# Reshaping an antibody interface against a RelE/ParE toxin

The target was a RelE/ParE family toxin from an Arcobacteraceae toxin-antitoxin system, possibly just one domain of it.

Target sequence: MIITLHAAKRFLERVIGKTEFTNKDLELANAYLTKVLKNVVPTSVAKSFALPGFENQFYVVHKHNAIITIIPKRD

Starting antibody Fv: VH: EVQLVESGGGLVQPGGSLRLSCAASGFTISNVIMHWVRQAPGKGLEWVGLILHGFGFIIYDPKFQDRATISADNSKNTAYLQMNSLRAEDTAVYYCARQINGGALYWGQGTLVTVSS VL: DIQMTQSPSSLSASVGDRVTITCRASRDIYDYLNWYQQKPGKAPKVLIYYADSLEEGVPSRFSGSGSGTDYTLTISSLQPEDFATYYCLQGSSLPKTFGQGTKVEIK

Folding the sequences together gives this model.
């Protein structure tokens, strides 16, 4: 599973709320998302599912073997 | 049932240090954002910082960054706030909180820290 | 830092009155706005999250509205148990920042 740079930035901005971040922050975001999403099965169609630990707050969007972005869950 | 219980408050001398605990039950702290918020007597609420444990996301309000340390222990399912160089203006009820729906906070009962000579 | 300006600072109202409390953010917070009720000696309790979503178990007389920089909490028919201080919280940008609070007193 590949965490895109865009997904790591969205995690920092939207989930953590950090609007200024370093390469260290991006590395940590990538490591976290890789761990909690390790069991996601690649798909040929873009799919969304709840971010583990944040199930009522954020969706993860993935396509093939890549995590594309993280979006707020609006009910 | 989800519970957050703060402890470790009490009377401390100016210049002293204190370590507060937030024992969590009903969920695992390693997968949620935990916050510390304080409230001086008769005053409003003030955010201190957050932790997403195990991944180095520990972020403080800059005014506390030099004197506060937030940490957690997964084996005890407990978050901590260490405050150093305490001053009278640090007298407050200190709450821990779990981040929930829409970034909202579910709060513990709080623990009182009194800084007085 | 995002400044949250809450008004009024206090109000007195009668049981059954419609009460409106506002928060203004110094810049767009994209609906990352929560409302809390705090009774004396107690921890804050969430009423509204994400600007307009009612937390489970909160009476339907509470509602939230607004967008951008301007947000409102409304109590449609004030009850005796609604005597409390109300706070807004923005979570769009760190540090998280609260409004200064609105104390609601029952006449």
């Amino acid at each position: 599973m590949i965490i895109t740079l865009h997904a790591a930035k969205r995690f920092l901005e939207r989930v953590i709320g950090k609007t200024e971040f370093t390469n260290k922050d991006l590395e940590l975001a990538n490591a976290y998302l890789t761990k909690v999403l390790k069991n996601v099965v690649p798909t040929s169609v873009a799919k969304s599912f709840a971010l583990p630990g944040f199930e009522n707050q954020f969706y993860v969007v993935h396509k093939h073997n890549a995590i594309i972005t993280i979006i707020p869950k609006r009910d | 049932e989800v519970q957050l219980v703060e402890s470790g408050g009490g009377l401390v001398q100016p210049g002293g240090s204190l370590r507060l605990s937030c024992a969590a039950s009903g969920f695992t702290i390693s997968n949620v954002i935990m916050h510390w918020v304080r409230q001086a007597p008769g005053k409003g609420l003030e955010w201190v910082g957050l932790i997403l444990h195990g991944f180095g996301f520990i972020i403080y309000d800059p005014k506390f960054q030099d004197r506060a340390t937030i940490s957690a222990d997964n084996s005890k399912n407990t978050a901590y706030l260490q405050m150093n160089s305490l001053r009278a203006e640090d007298t407050a009820v200190y709450y821990c909180a779990r981040q929930i729906n829409g970034g909202a906070l579910y709060w513990g009962q709080g623990t009182l820290v009194t800084v007085s000579s | 830092d995002i400044q949250m300006t809450q008004s009024p600072s206090s109000l007195s109202a009668s049981v059954g009155d419609r009460v409106t409390i506002t928060c203004r953010a110094s810049r767009d917070i994209y609906d990352y706005l929560n409302w809390y009720q705090q009774k004396p000696g107690k921890a804050p309790k969430v009423l509204i999250y994400y600007a307009d979503s009612l937390e489970e178990g909160v009476p339907s007389r509470f509602s939230g509205s607004g967008s951008g920089t301007d947000y409102t909490l409304t109590i449609s028919s004030l009850q005796p148990e609604d005597f409390a201080t109300y706070y807004c919280l923005q979570g769009s940008s760190l540090p998280k920042t609260f409004g200064q609070g609105t104390k609601v007193e029952i006449k």

The site combined helical residues (including F11, V15, I16, L28, Y32 and K35), strand residues F58 and P72, and loop residues such as G17, K18, F54, Q57 and R74. Below, H: and L: mark the antibody's heavy and light chains, each numbered sequentially, and target residues have no prefix.

All structures and binding effects here were computed, not measured, and may be mistaken. Each variant was built on and compared with the reference, the best design so far. Initially this was the starting Fv, which could not be placed reliably on the toxin.

## Variant 1

H:G102L in CDR-H3 and L:Y32W in CDR-L1 were predicted to be deleterious. Both added hydrophobic bulk, but the binding mode stayed uncertain, leaving no contacts to explain the loss.

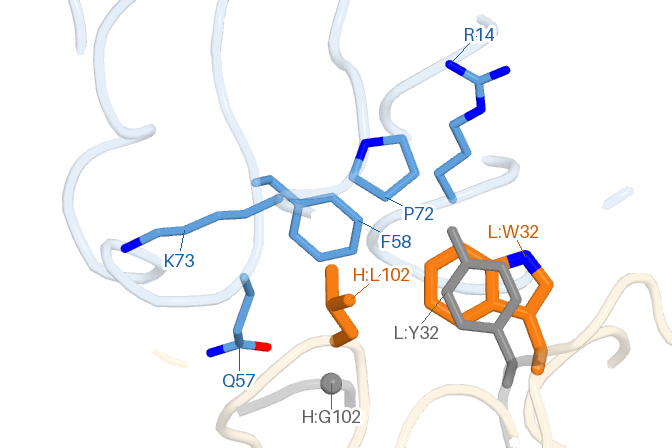
H:G102L and L:Y32W near target Q57, F58 and P72, with old side chains gray, new ones orange and target residues blue. In every panel, a dashed line is a polar contact in that particular model; the text follows the consensus of the predictions, so the two can differ.

## Variant 2

With H:I33T, H:F57I and H:N101A, one in each heavy-chain CDR, the modelled interaction got weaker. All three side chains shrank, and the Fv still had no dependable placement.

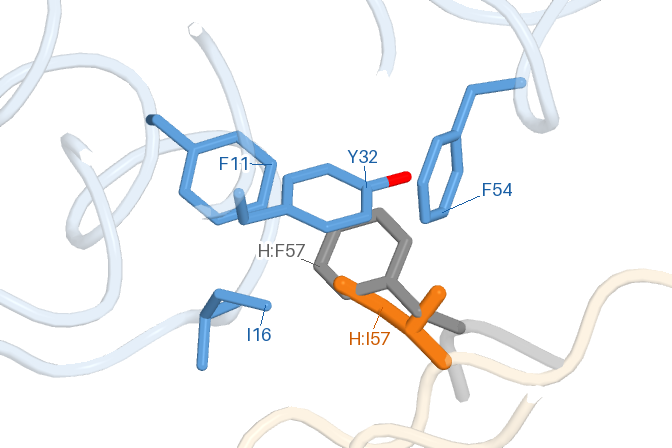
H:F57I near target F11, I16, Y32 and F54, with the old binder overlaid on the new pose.

## Variant 3

H:L52Y and H:F55V in CDR-H2 gave a predicted loss. Gaining an aromatic ring at one position and removing one at another left the complex unresolved.

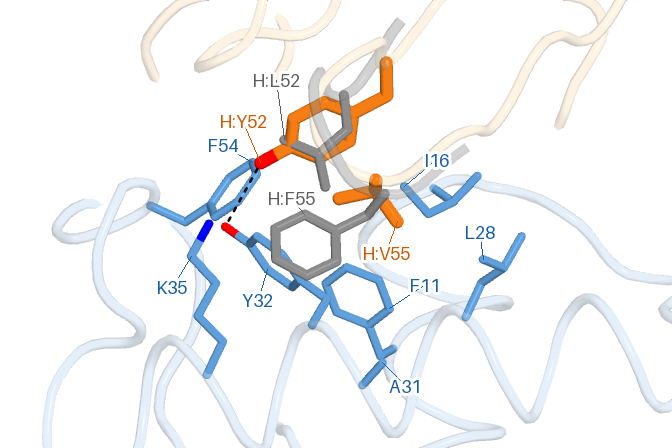
H:L52Y and H:F55V near target F11, L28, Y32 and F54.

## Variant 4

The variant carrying H:I33M and H:F55W was predicted to bind worse. A flexible CDR-H1 side chain and a larger CDR-H2 ring produced no trustworthy interface to interpret.

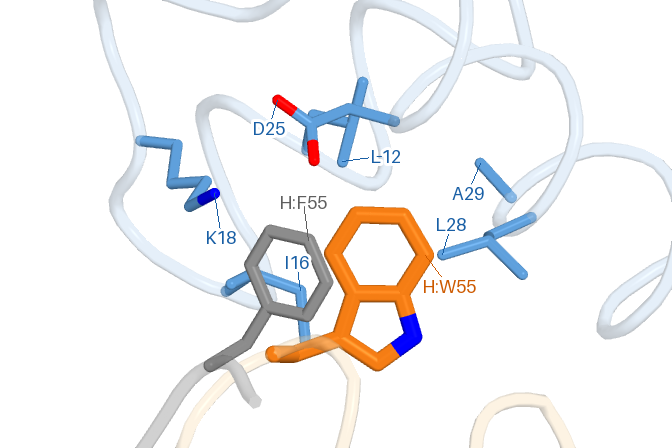
H:F55W near target L12, I16 and L28, with the old binder overlaid on the new pose.

## Variant 5

H:F55A, H:G102L and L:Y32W brought a large predicted gain and became the reference. A defined complex emerged: H:A55 rested against Y32, H:L102 against Q57, F58 and P72, and L:W32 against F58 and P72.

Only H:F55A separated this from variant 1, so it made the difference in this background. Plausibly, phenylalanine had been too bulky beside the target's Y32, and alanine let the other two side chains reach the hydrophobic F58/P72 patch.

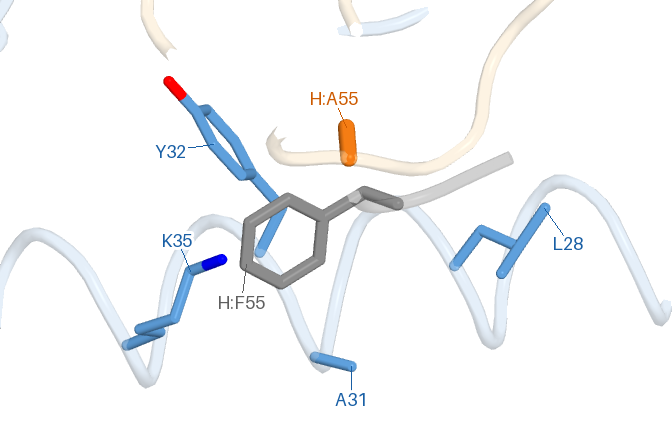
H:F55A near target L28, Y32 and K35.

## Variant 6

H:L50R in CDR-H2 and L:S92Y in CDR-L3 were predicted to be strongly deleterious. Previously, H:L50 had grazed I16, and L:S92 had brushed E13, G17 and T19. The pose now became unreliable, perhaps because of a charge beside isoleucine or a ring where serine had fitted.

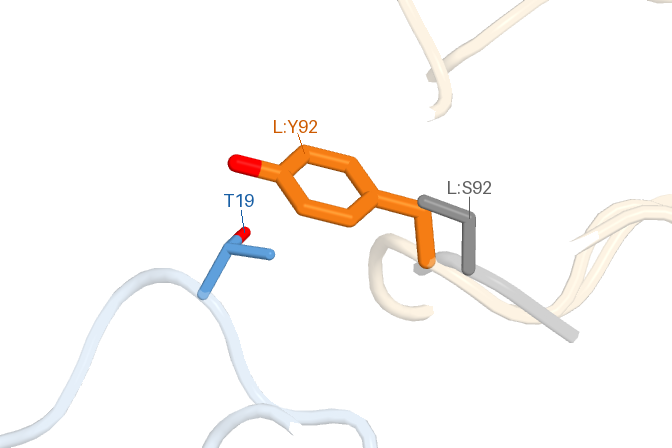
L:S92Y near target T19.

## Variant 7

After H:I33Y, H:I59A and L:S92G, the modelled interaction got much weaker. H:I33 had lain against V15 and F54, and H:I59 against K18, but no clear binding mode survived. Tyrosine may have crowded the first contact, while alanine and glycine offered less surface.

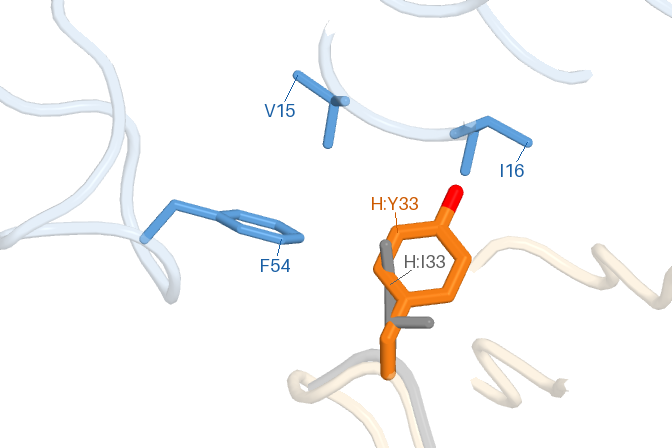
H:I33Y near target V15, I16 and F54, with the variant overlaid on the earlier pose.

## Variant 8

H:A55N, L:W32Y and L:L94M caused a large predicted loss. The placement became doubtful, and with it the contacts of H:A55 with Y32, L:W32 with F58 and P72, and L:L94 with G17, including a backbone hydrogen bond. With three anchors altered together, none could be blamed alone.

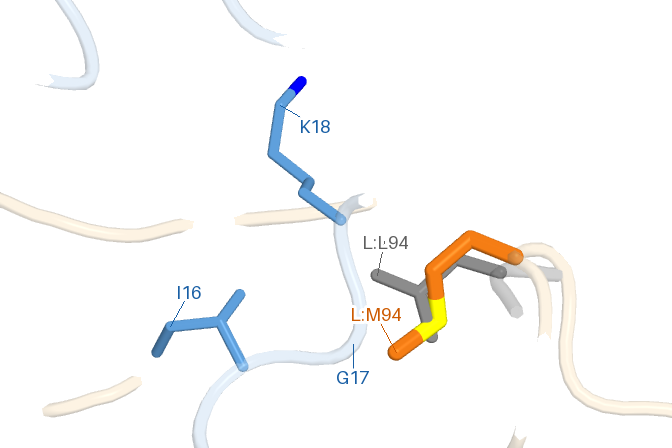
L:L94M near target I16, G17 and K18, with the variant overlaid on the earlier pose.

## Variant 9

Combining H:I29L, H:A55P and H:Q99M was predicted to be deleterious. H:29 stayed off the interface, proline lost alanine's contact with Y32, and H:M99 only skimmed V15 and Q57, without the former backbone hydrogen bond to Q57.

New contacts formed elsewhere, but H:L52 left F54 and H:G54 lost its backbone hydrogen bond to K35. Proline's rigidity may have distorted CDR-H2.

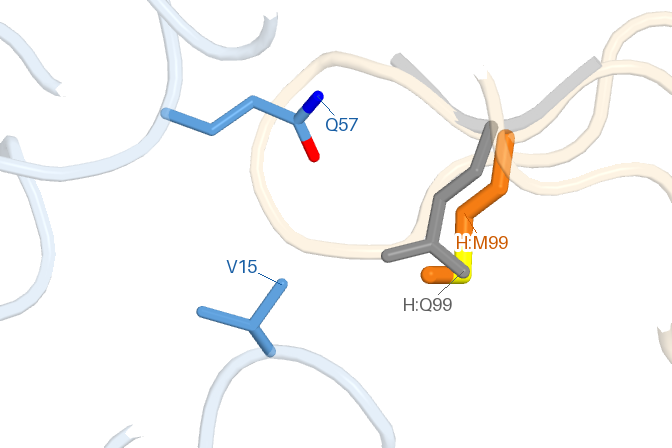
H:Q99M near target V15 and Q57.

## Variant 10

With H:S30A in CDR-H1 and L:Y30K in CDR-L1, the Fv was predicted to bind better and became the reference. Neither position made lasting contact before or after. H:Q99 switched its hydrogen bond from Q57 to the backbone of V15, while L:W32 left P72 and L:Y50 lost a hydrogen bond to R74. These shifts did not explain the gain.

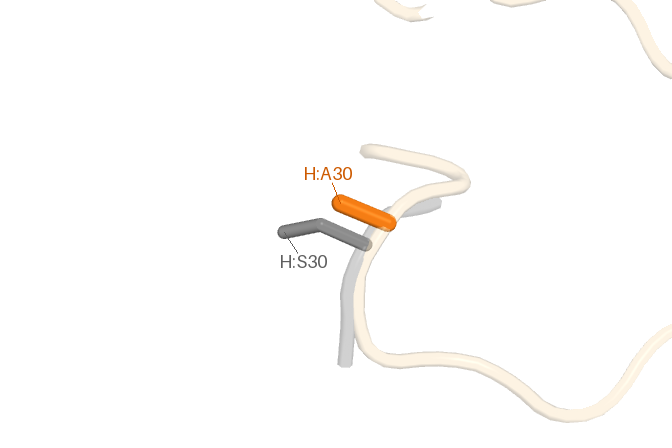
H:S30A, with no target residue close enough to draw.

## Variant 11

H:F57I, H:Q99M and L:L94V were predicted to be beneficial and were carried forward. H:F57 had spread across L12, I16, D25, L28 and A29, whereas isoleucine touched just I16 and L28. H:M99 traded the V15 hydrogen bond for nonpolar contact with F54. L:V94 kept the G17 backbone bond and also reached K18.

Elsewhere, L:W32 regained P72 and L:K96 bonded to the backbone of I16. Aliphatic side chains may have seated the loops better. H:F57I and H:Q99M had each appeared in losing variants, so a combination's failure need not condemn its members.

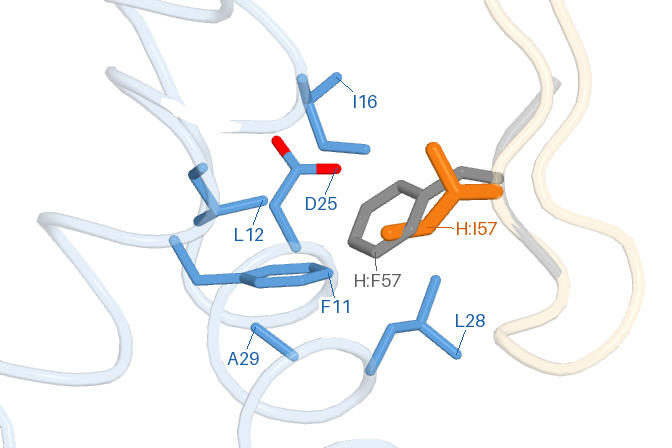
H:F57I near target L12, I16, D25 and L28.

## Variant 12

H:A55P with the framework substitution L:Y49I led to a large predicted loss. L:Y49 had made no consistent target contact, whereas H:A55 had touched Y32. The pose was no longer credible, again casting suspicion on proline without isolating it.

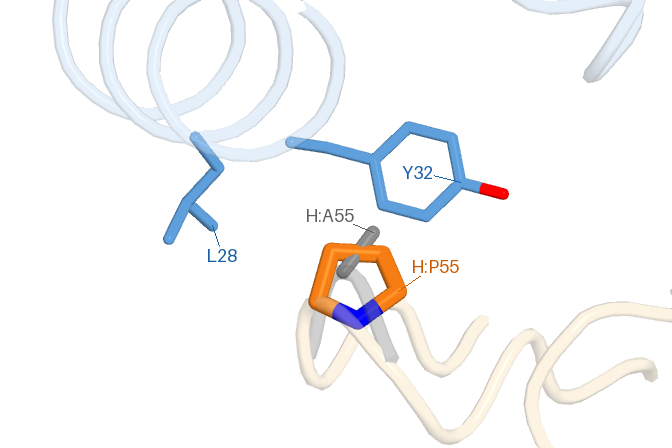
H:A55P near target L28 and Y32.

## Variant 13

H:G56R and L:K96Q were predicted to be neutral, and the reference stayed. Arginine, like glycine, only grazed L28, while glutamine lost lysine's hydrogen bond to the I16 backbone. That bond seemed dispensable, unless the two effects cancelled.

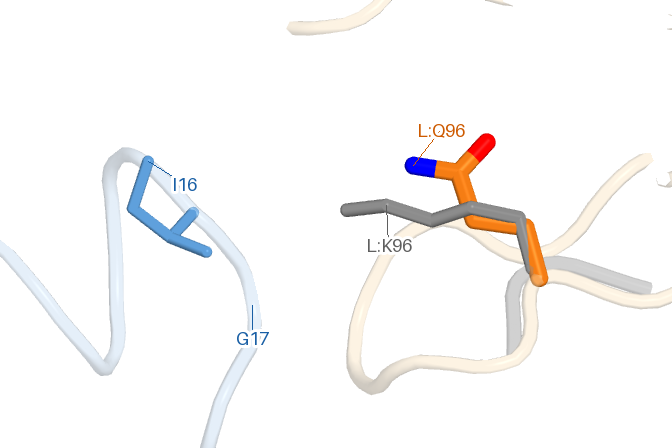
L:K96Q near target I16 and G17.

## Variant 14

The modelled interaction got far weaker with H:A55P, H:M99K and H:G103A. The old residues had touched Y32, F54 and, lightly, Q57; the variant could not be placed with confidence. Besides the recurring proline, a charge against the F54 ring was a plausible liability.

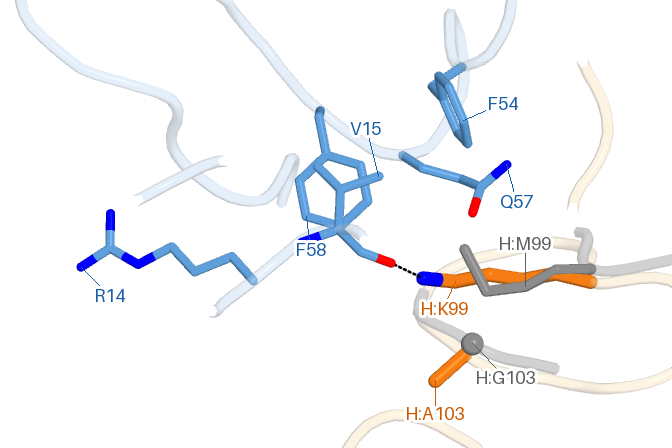
H:M99K and H:G103A near target V15, F54 and Q57.

## Variant 15

H:G54A, H:A55K and H:G56T together were predicted to bind much worse. H:A54 merely brushed K35, without glycine's backbone hydrogen bond. H:K55 and H:T56 lost touch with Y32 and L28, and H:N31 lost its hydrogen bond to Y32. This CDR-H2 stretch probably needed compact, flexible residues to approach the helix, and lysine may also have repelled K35.

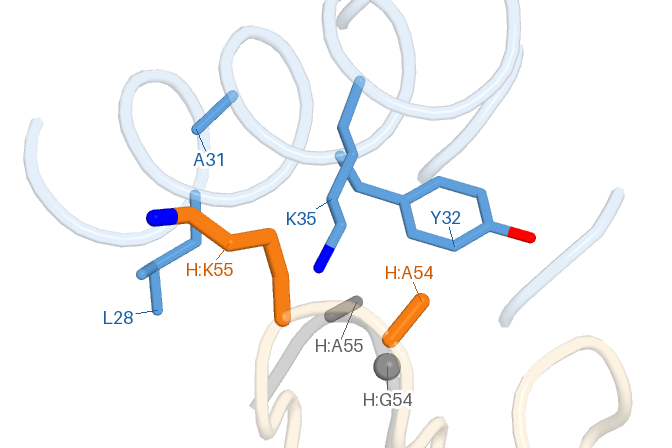
H:G54A and H:A55K near target L28, Y32 and K35.

## Variant 16

L:Y50H in CDR-L2 and L:V94I yielded a predicted loss. Histidine replaced tyrosine's packing against R74 with a hydrogen bond. Isoleucine kept K18 but lost G17, backbone bond included, and L:W32 slipped off P72. The new bond apparently could not make up for these losses.

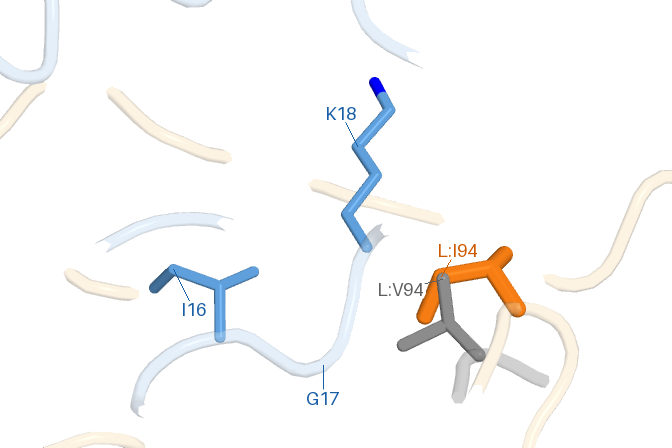
L:V94I near target I16, G17 and K18.

## Variant 17

H:L52W, H:G54D and H:G103D were predicted to be highly deleterious. H:L52 had nestled among F11, Y32 and F54, H:G54 had bonded to K35, and H:G103 had skimmed Q57. No convincing complex remained. Tryptophan may have overfilled the aromatic cluster, and aspartates may have strained the glycine positions despite the nearby K35 charge.

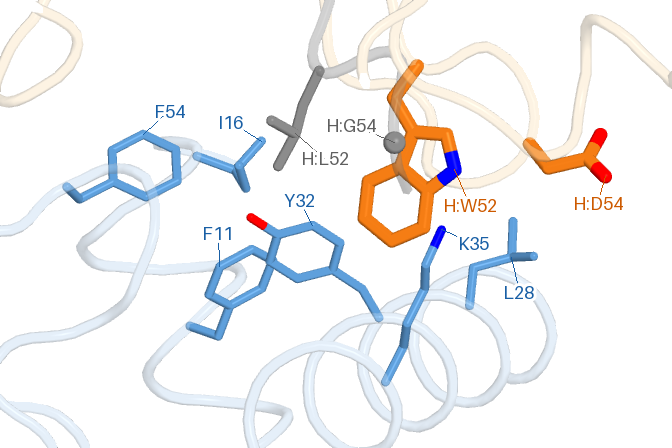
H:L52W and H:G54D near target F11, Y32, K35 and F54.

## Variant 18

With H:L52Y, L:W32D and L:Y49K, the predicted loss was large. The binding mode became uncertain, though L:Y49 had been off the interface. Tyrosine may have crowded leucine's place among F11, Y32 and F54, while aspartate was a poor chemical match for tryptophan's partners, F58 and P72.

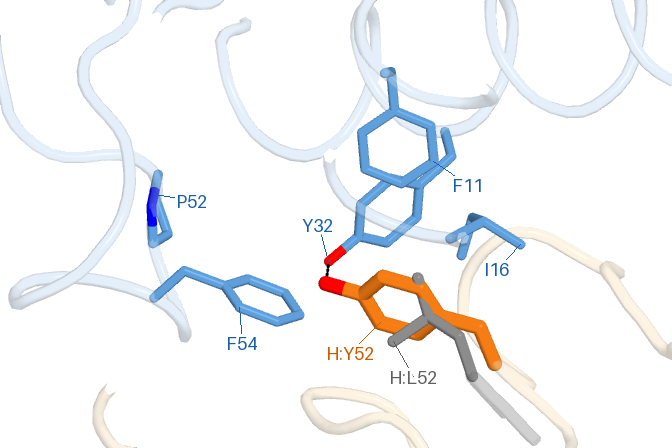
H:L52Y near target F11, Y32 and F54.

## What the predictions favored

Variant 11 was the best overall, predicted to bind far better than the start, with a moderately confident interface. It carried H:S30A, H:F55A, H:F57I, H:Q99M, H:G102L, L:Y30K, L:Y32W and L:L94V.

Final sequences: VH: EVQLVESGGGLVQPGGSLRLSCAASGFTIANVIMHWVRQAPGKGLEWVGLILHGAGIIIYDPKFQDRATISADNSKNTAYLQMNSLRAEDTAVYYCARMINLGALYWGQGTLVTVSS VL: DIQMTQSPSSLSASVGDRVTITCRASRDIKDWLNWYQQKPGKAPKVLIYYADSLEEGVPSRFSGSGSGTDYTLTISSLQPEDFATYYCLQGSSVPKTFGQGTKVEIK

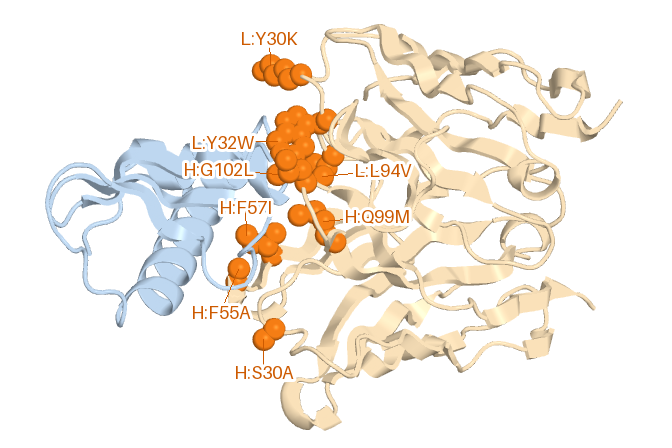
The final complex, with the target pale blue, the binder pale orange and side chains differing from the start as orange spheres.

The predictions favored medium-sized aliphatic side chains at H:33, H:52, H:57 and H:99 against the surface formed by F11, V15, I16, L28, Y32 and F54, with H:L102 and L:W32 covering F58 and P72. The clearest lesson was alanine in place of phenylalanine at H:55, beside Y32. Hydrogen bonds from H:N31 to Y32, H:G54 to K35 and L:V94 to G17 supported this packing, as did H:I59 against K18 and L:Y50 against R74.

Although tested only in combinations, the changes to avoid appeared to be aromatic rings at H:33 or H:52, proline or larger residues at H:55, replacement of H:G54, and charges facing the hydrophobic patches.